# Shaping a minibinder against a Nonomuraea NUDIX hydrolase

The target is a NUDIX hydrolase from Nonomuraea.

Target sequence: MSTPEPFRPHVGVHLILIEAGRVLLLLRANTGFADGSWSVPGGCLDASETLPEGAAREAREELGIVIDPADLTFAGLCHHADPDGQARIGVFFAATRWVGEPVNAEPAKCDKIDWFALDDLPDDVVTYIRTGIDAYQHDQAFSLDGWQAQHIA

Starting minibinder sequence: SFDRDEVVELVKNPELMMELLQEMAEYVEEAYREGDEDLIEDAQEYFKELVEAYYEIYLELRAEAEAAQ

The predicted pose of the binder on its target:
Amino acid sequence: MSTPEPFRPHVGVHLILIEAGRVLLLLRANTGFADGSWSVPGGCLDASETLPEGAAREAREELGIVIDPADLTFAGLCHHADPDGQARIGVFFAATRWVGEPVNAEPAKCDKIDWFALDDLPDDVVTYIRTGIDAYQHDQAFSLDGWQAQHIA
Amino acid sequence: SFDRDEVVELVKNPELMMELLQEMAEYVEEAYREGDEDLIEDAQEYFKELVEAYYEIYLELRAEAEAAQ
């Protein structure tokens, strides 16, 4: 029995930032999850904020840019199971306009940021992030990741 | 689709939205485990409609708050 805390919402917000057919990715470091893999900007939703506000907050914290929540577009929801069997929900938003130039604003948790062509993502993208980006590109509002490998019954 | 007053409550109470998303995720988990493709497809449509309605109402409430200033 290794659940010392009550179950907490595992809802994350994620940003698919698009510029000239490329998506911005961050190389994770020192986060405790999937370090060494590419992800998109994002993080856990705070209990006191709406989904679009949470996405905009993560963009400011991680990249130093300001995205008006009205400039976000719903890009999909991914229900994924991590290797420990914990199910999580990732809500993805897309944006093509913002104020500022993206920089690595959290270097203690991110080794670098870079732009990748949507049809040529690196091999080491976090799996549910790749699933969410692929779902967005195919207009799939809902996707699953990790269920066959980990979450049976 | 969704009743506007119910979606307004979800936008104003983020904890309720979190709980609803998790409840629906558990429902989809069972449908997936059972191999019930119809239920999975229904869940995809439901999630899409829910999040779209949520975002639309969020924008409406934000505009109303700004106009009241």
């Amino acid at each position: 029995m290794s659940t010392p805390e009550p179950f907490r919402p595992h809802v994350g917000v994620h940003l698919i930032l698009i510029e000239a057919g490329r998506v911005l990715l961050l190389l994770r470091a020192n986060t405790g999850f999937a370090d060494g893999s590419w992800s998109v900007p994002g993080g856990c939703l705070d209990a006191s904020e709406t989904l679009p506000e949470g996405a905009a907050r993560e963009a400011r914290e991680e990249l130093g840019i300001v995205i008006d929540p009205a400039d976000l577009t719903f890009a999909g929801l991914c229900h994924h199971a991590d290797p420990d069997g914990q199910a999580r929900i990732g809500v993805f938003f897309a944006a093509t306009r913002w104020v500022g130039e993206p920089v690595n604003a959290e270097p203690a948790k991110c080794d670098k940021i870079d732009w990748f062509a949507l049809d040529d993502l690196p091999d080491d993208v976090v799996t549910y992030i790749r699933t969410g980006i692929d779902a967005y590109q195919h207009d799939q509002a809902f996707s699953l990741d990790g269920w066959q490998a980990q979450h049976i019954a | 689709s969704f009743d506007r007053d119910e979606v307004v409550e979800l936008v104003k109470n983020p904890e309720l939205m979190m709980e609803l998303l998790q409840e629906m995720a558990e429902y989809v988990e069972e449908a997936y485990r059972e191999g019930d493709e119809d239920l999975i497809e229904d869940a995809q449509e439901y999630f899409k409609e829910l999040v779209e309605a949520y975002y639309e109402i969020y924008l409406e409430l934000r505009a109303e708050a700004e106009a009241a200033q």

Every structure here, and every verdict on whether a mutation helps or harms binding, is computed rather than measured.

## Helix 2 and the two ends of the target chain

The first step makes A25S and R33W in helix 2 of the starting binder, which has no reliable pose to show what Ala25 and Arg33 touch. Is the variant predicted to bind more tightly or more loosely?

More tightly, and it becomes the current lead. Ser25 rests against target Pro9, His79 and Ile89 and hydrogen-bonds to His79, while Trp33 lies against target Trp147, Gln150 and His151. A small hydroxyl and a broad ring both plausibly suit these spots, but their contributions cannot be separated.

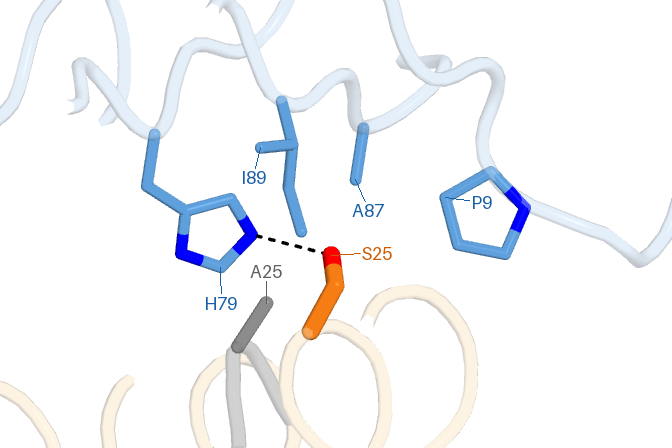
A25S near target Pro9, His79, Ala87 and Ile89, with the old side chain gray, the new one orange and target residues blue. Dashes in these pictures mark polar contacts in a single prediction; the text follows the consensus of the predictions, so the two can differ.

E26K replaces a glutamate that grazes target Arg8 and Pro9, and R62D replaces a helix 3 arginine salt-bridged to target Asp68. Would this variant be preferred over the current lead?

No, the lead is predicted to bind better. Lys26 meets target Phe7, but Asp62 has no lasting contact, and binder Tyr58 loses target Glu53. Trading the salt bridge for like charges is a likely cost, though E26K may share the blame.

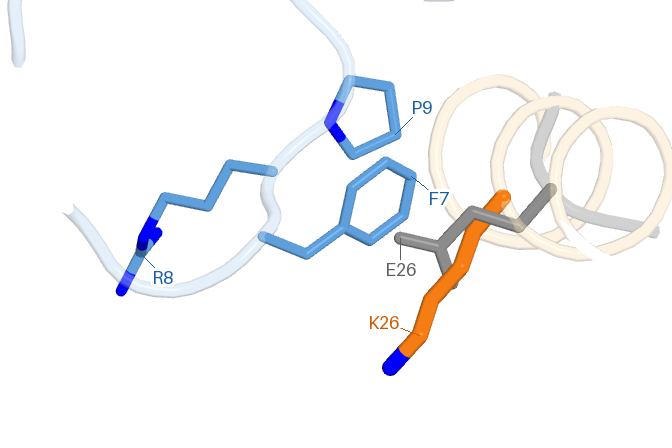
E26K beside target Phe7, Arg8 and Pro9.

Binder Tyr32 leans on target Trp147 and His151 and hydrogen-bonds to the backbone of Gln148. Is Y32Q expected to bind worse than the current lead?

Yes, it is modelled as worse, and the binder no longer has a convincing placement. Glutamine can still form hydrogen bonds, so the missing ingredient is probably the ring's surface or reach.

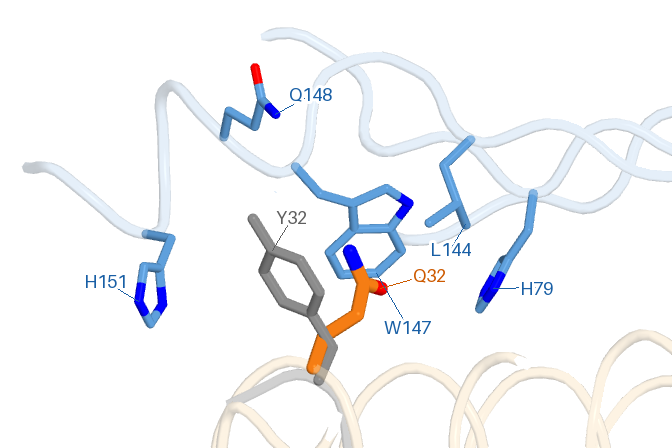
Y32Q laid onto the earlier design's pose, with target His79, Leu144, Trp147, Gln148 and His151.

Q22A trims a glutamine that touches target Arg8 and Pro9 and hydrogen-bonds to the Pro9 backbone. Does predicted binding tighten or loosen?

It loosens. Ala22 makes no steady contact and the binder shifts. Helix 3 picks up target Leu77, Phe142 and Leu144, but binder Tyr54 loses its hydrogen bond to the backbone of target Leu51. Gln22 may help set this lead's orientation.

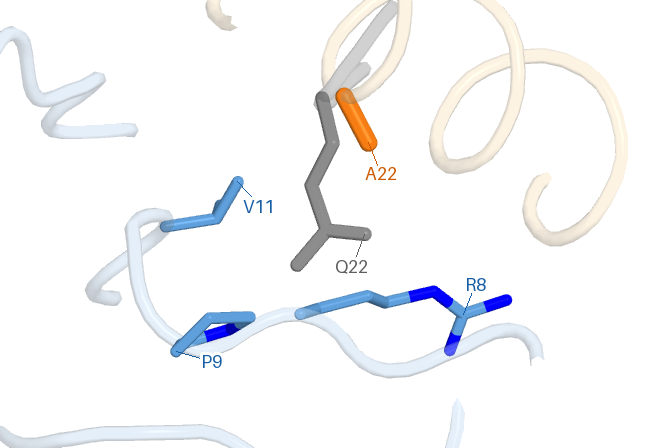
Q22A with target Arg8, Pro9 and Val11.

## The flanks of the interface

In helix 3, Tyr58 spreads over target Thr50, Pro52, Glu53 and Pro69, while Arg62 pairs with target Asp68. Would Y58L with R62D be favored over the current lead?

No, predicted binding is far worse, and no trustworthy pose emerges. The drop exceeds that of the earlier pair containing R62D, hinting that leucine is a poor substitute for a flat ring against prolines. Neither mutation is isolated here.

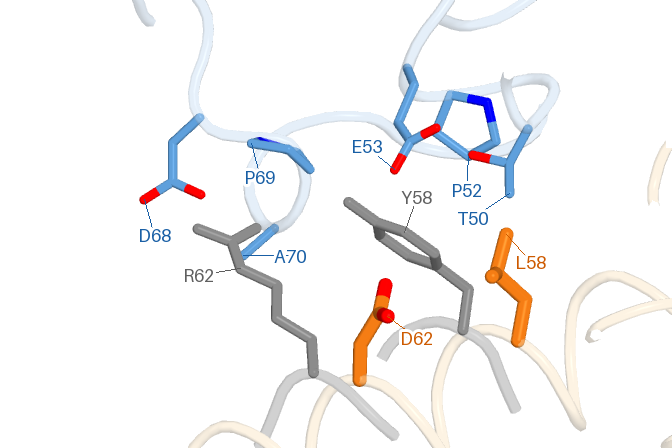
Y58L and R62D with target Thr50, Pro52, Glu53, Asp68, Pro69 and Ala70.

Back in helix 2, Glu29 sits against target Trp147. Is E29R a worse binder than the current lead in the predictions?

Yes, it is worse, and its position on the target becomes uncertain. Arginine often stacks well on tryptophan, so the contacts offer no clear explanation. Its broad guanidinium tip may fit poorly here.

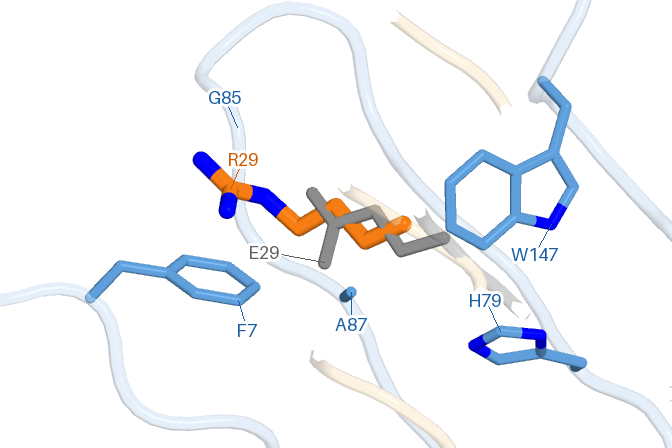
E29R among target Phe7, His79, Gly85, Ala87 and Trp147.

M18K changes a helix 2 methionine that nestles against target Val11 and Leu45. Should we expect a tighter or a looser hold than the current lead's?

A looser one is predicted, with no dependable pose. Lysine is about as long as methionine, but placing its charge against two nonpolar side chains is probably costly.

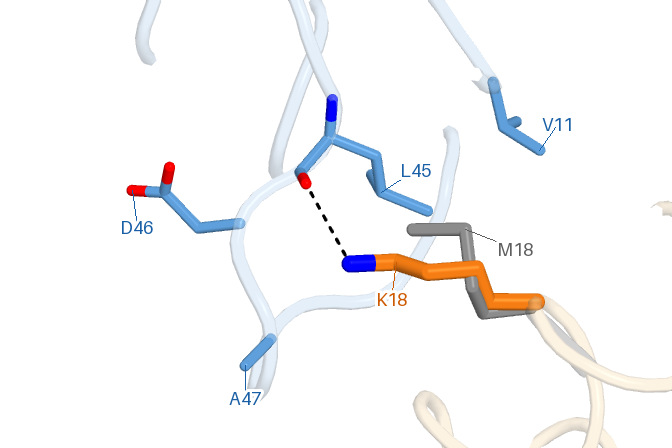
M18K near target Val11, Leu45, Asp46 and Ala47.

E29D keeps the negative charge of the glutamate touching target Trp147 but shortens it by a carbon. Would it be preferred over the current lead?

No, the lead has better computed binding, and the variant cannot be placed with confidence. Keeping the charge is evidently insufficient. Aspartate may lack the reach, and it is also less favorable within a helix.

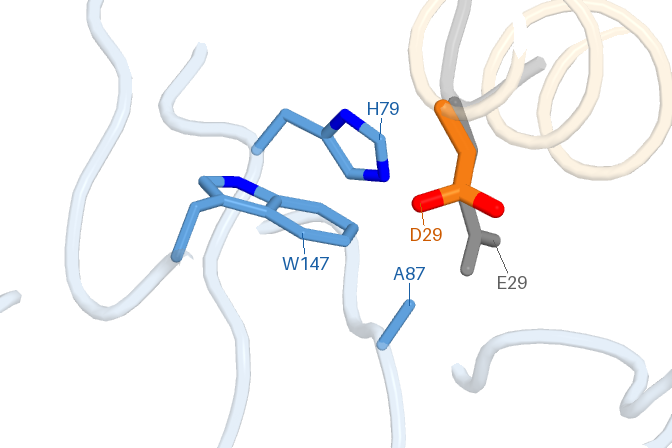
E29D with target His79, Ala87 and Trp147.

## Helix 3 along the target's nonpolar surface

This step combines Q44N and V51M. In the current lead, Gln44 touches target Phe142 and Val51 touches target Phe74. Is the variant predicted to bind worse?

No, it is modelled as far better and becomes the current lead. Asn44 hydrogen-bonds to the backbone of target Ala141 and Phe142, and binder Met51 reaches target Leu51 as well as Phe74. In helix 2, Met17 gains target Leu51 and Leu21 moves from target Val11 to Leu77, while Gln22 gives up its hydrogen bond. Methionine probably fills nonpolar space beyond valine's reach, and the shorter amide seems well spaced for the backbone, but neither can be credited alone.

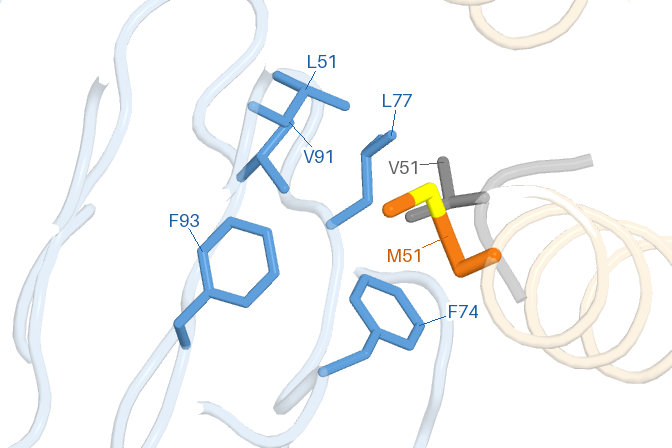
V51M among target Leu51, Phe74, Leu77, Val91 and Phe93.

Binder Glu29 now touches target His79, Leu144 and Trp147. Binder Tyr54 lies on target Leu51 and Pro52 and hydrogen-bonds to the Leu51 backbone. Does E29K with Y54R tighten or loosen modelled binding?

It loosens it greatly, leaving no reliable pose. Arginine at 54 would put a charge where a ring covers nonpolar residues, a plausible cause, although this step alone cannot tell the mutations apart.

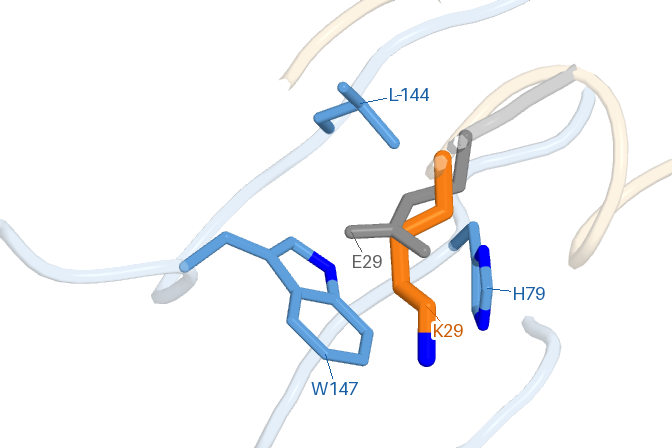
E29K beside target His79, Leu144 and Trp147.

Y58T puts a small, branched residue in place of the ring covering target Thr50, Pro52, Glu53 and Pro69. Would it be chosen over the current lead?

No, the lead is predicted to bind far better. Thr58 keeps Thr50 and Pro52 but misses Glu53 and Pro69, and binder Pro14 loses target Glu49. Together with the earlier leucine variant, this suggests that the patch needs the span of an aromatic ring.

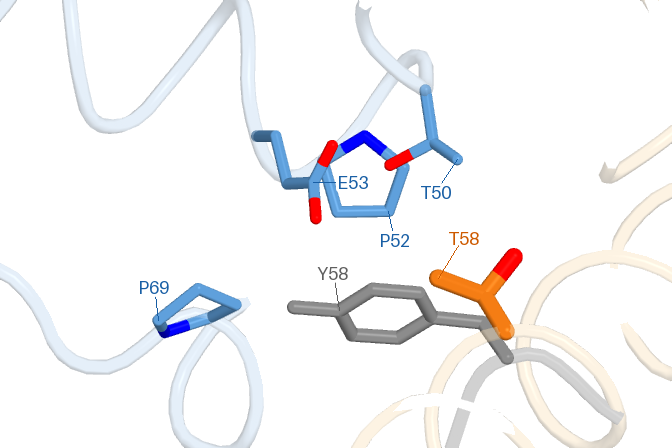
Y58T with target Thr50, Pro52, Glu53 and Pro69.

F47A replaces a ring set against target Leu77 and Phe142, and Y54L replaces the tyrosine on target Leu51 and Pro52. Is the pair expected to bind worse than the current lead?

Yes, far worse, and the modelled complex is uncertain. Alanine would leave a nonpolar gap, and leucine cannot supply tyrosine's side-chain hydrogen bond. Either loss, or both, could be responsible.

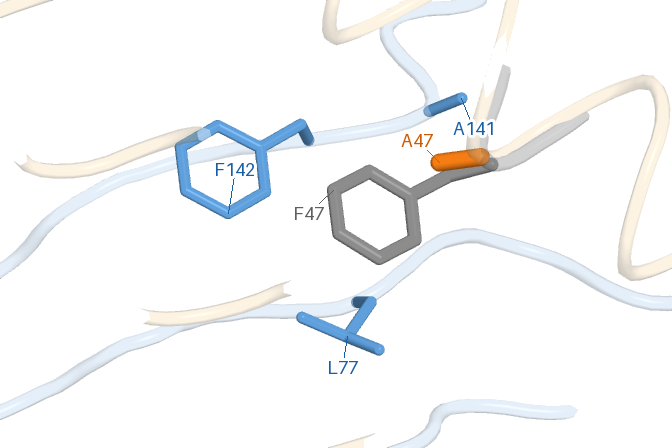
F47A laid onto the earlier design's pose, with target Leu77, Ala141 and Phe142.

## Around target His79

Binder Glu26 only brushes target His79. Is E26Y predicted to hold the target more tightly or more loosely than the current lead does?

More loosely. Tyr26 finds no steady partner. Binder Ser25 gains a hydrogen bond to His79, but Leu21 loses target Leu77 and Glu29 loses His79. The ring may unsettle its neighbors while adding nothing itself, though these mixed changes leave the cause unclear.

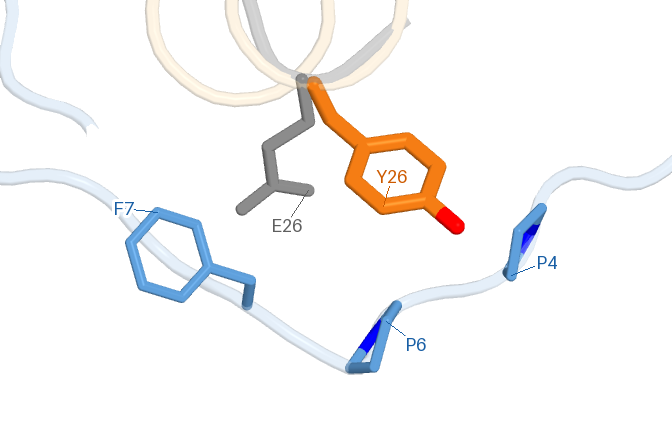
E26Y with the old binder laid onto the new pose, near target Pro4, Pro6 and Phe7.

E29K now comes alone, replacing the glutamate against target His79, Leu144 and Trp147. Would it be preferred over the current lead?

Yes, it is predicted to bind better and takes over as the lead. Lys29 keeps the same partners, binder Tyr32 gains target Phe142, and Trp33 moves from target Gln148 to Ala149. Lysine's slender chain and charged tip may suit these rings. Positive charge alone is a doubtful explanation, since arginine fares worse, albeit in an earlier lead. The result also points to Y54R as the harmful half of the earlier pair.

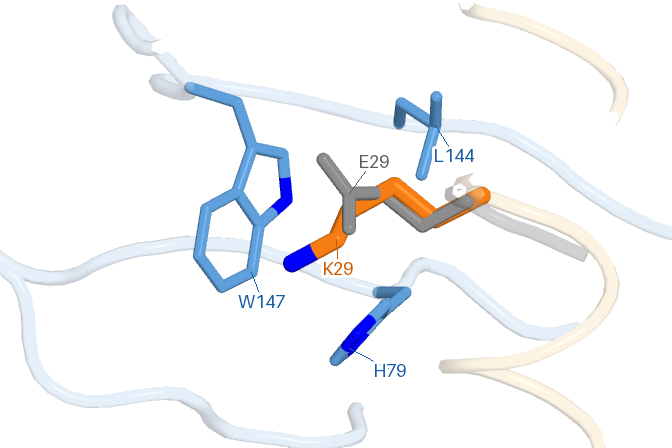
E29K with target His79, Leu144 and Trp147.

## Across the face of helices 2 and 3

W33R and M51V restore two starting residues. Binder Trp33 currently touches target Ala149, and binder Met51 contacts target Leu51, Phe74 and Phe93. Is the variant's computed binding worse than the current lead's?

Yes, far worse, with no credible pose. Withdrawing methionine from its nonpolar cluster is a likely cause, but the tryptophan may matter too.

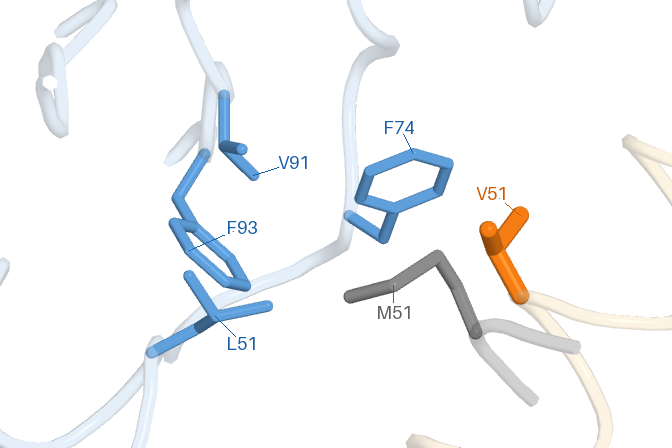
M51V among target Leu51, Phe74, Val91 and Phe93.

At the start of helix 2, Pro14 meets the target loop of Ala47, Ser48 and Glu49, while Glu19 has no regular partner on the target. Do P14L and E19K together tighten or loosen predicted binding?

They loosen it sharply, and the binder has no well-defined placement. Compact proline may both start the helix and fit the loop, although an effect of the charge reversal cannot be excluded.

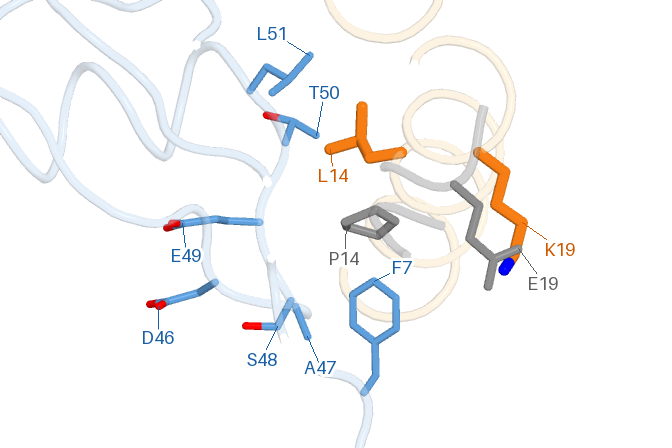
P14L and E19K laid onto the earlier design's pose, with target Phe7 and Asp46 through Leu51.

V28A shrinks a valine touching target Phe142, and F47Q puts an amide in place of the ring against target Leu77 and Phe142. Would this variant be favored over the current lead?

No, the lead is expected to bind better. Both new residues still reach Phe142, but Gln47 misses Leu77, and binder Trp33 loses target Ala149. As with the pair containing F47A, this suggests a need for nonpolar bulk at 47 without isolating it.

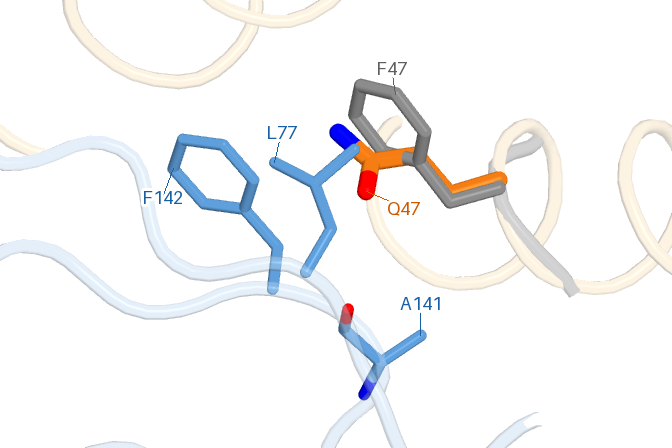
F47Q near target Leu77, Ala141 and Phe142.

Binder Tyr55 rests on target Pro52 and Ala70 and hydrogen-bonds to the backbone of Pro69, Ala70 and Leu72. Is Y55L predicted to bind worse than the current lead?

No, it is modelled as better and becomes the lead. Leu55 gives up the hydrogen bonds but keeps Pro52 and reaches target Phe93. Binder Leu59 gains target Pro69, while Pro14 loses target Ala47 and Trp33 loses Ala149. A closer nonpolar fit may outweigh hydrogen bonds whose partners must first shed water.

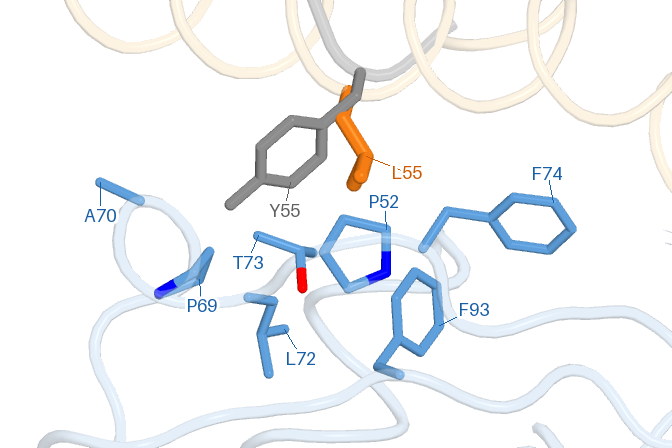
Y55L among target Pro52, Pro69, Ala70, Leu72, Phe74 and Phe93.

## The whole interface

The best design overall carries A25S, E29K, R33W, Q44N, V51M and Y55L. It has a confidently modelled interface and is predicted to bind far better than the start.

Final sequence: SFDRDEVVELVKNPELMMELLQEMSEYVKEAYWEGDEDLIEDANEYFKELMEAYLEIYLELRAEAEAAQ

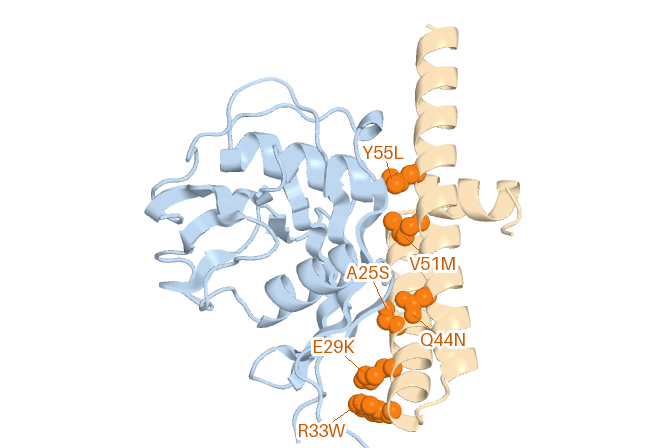
The final complex, with the target pale blue, the binder pale orange and side chains that differ from the start as orange spheres.

The predictions favor a largely nonpolar helix 3. Phe47 covers target Leu77 and Phe142, flexible Met51 reaches target Leu51, Phe74 and Phe93, and Leu55 fits against target Pro52 and Phe93. Tyrosines suit positions 54 and 58, the first bonding to the target's Leu51 backbone and the second spanning its Pro52 and Pro69. Polar contacts bracket this stretch, with Asn44 on the backbone of target Ala141 and Phe142, and Arg62 paired with target Asp68.

On helix 2, they favor Pro14 by the target's Ser48 loop, nonpolar Met18 on target Val11 and Leu45, Gln22 by target Pro9, small Ser25 at target His79, slender Lys29 by target Trp147, and aromatic Tyr32 on target Phe142 and Leu144. Trp33 is retained but ends without a steady contact. Support is most direct at positions changed singly, such as 18, 22, 29, 32, 55 and 58.

The predictions disfavor charge against the nonpolar patches, loss of the rings at 32, 47, 54 or 58, tyrosine at 26, and aspartate or arginine at 29. Across this surface, they appear to reward side chains whose length and shape fit the site, even at the expense of hydrogen bonds.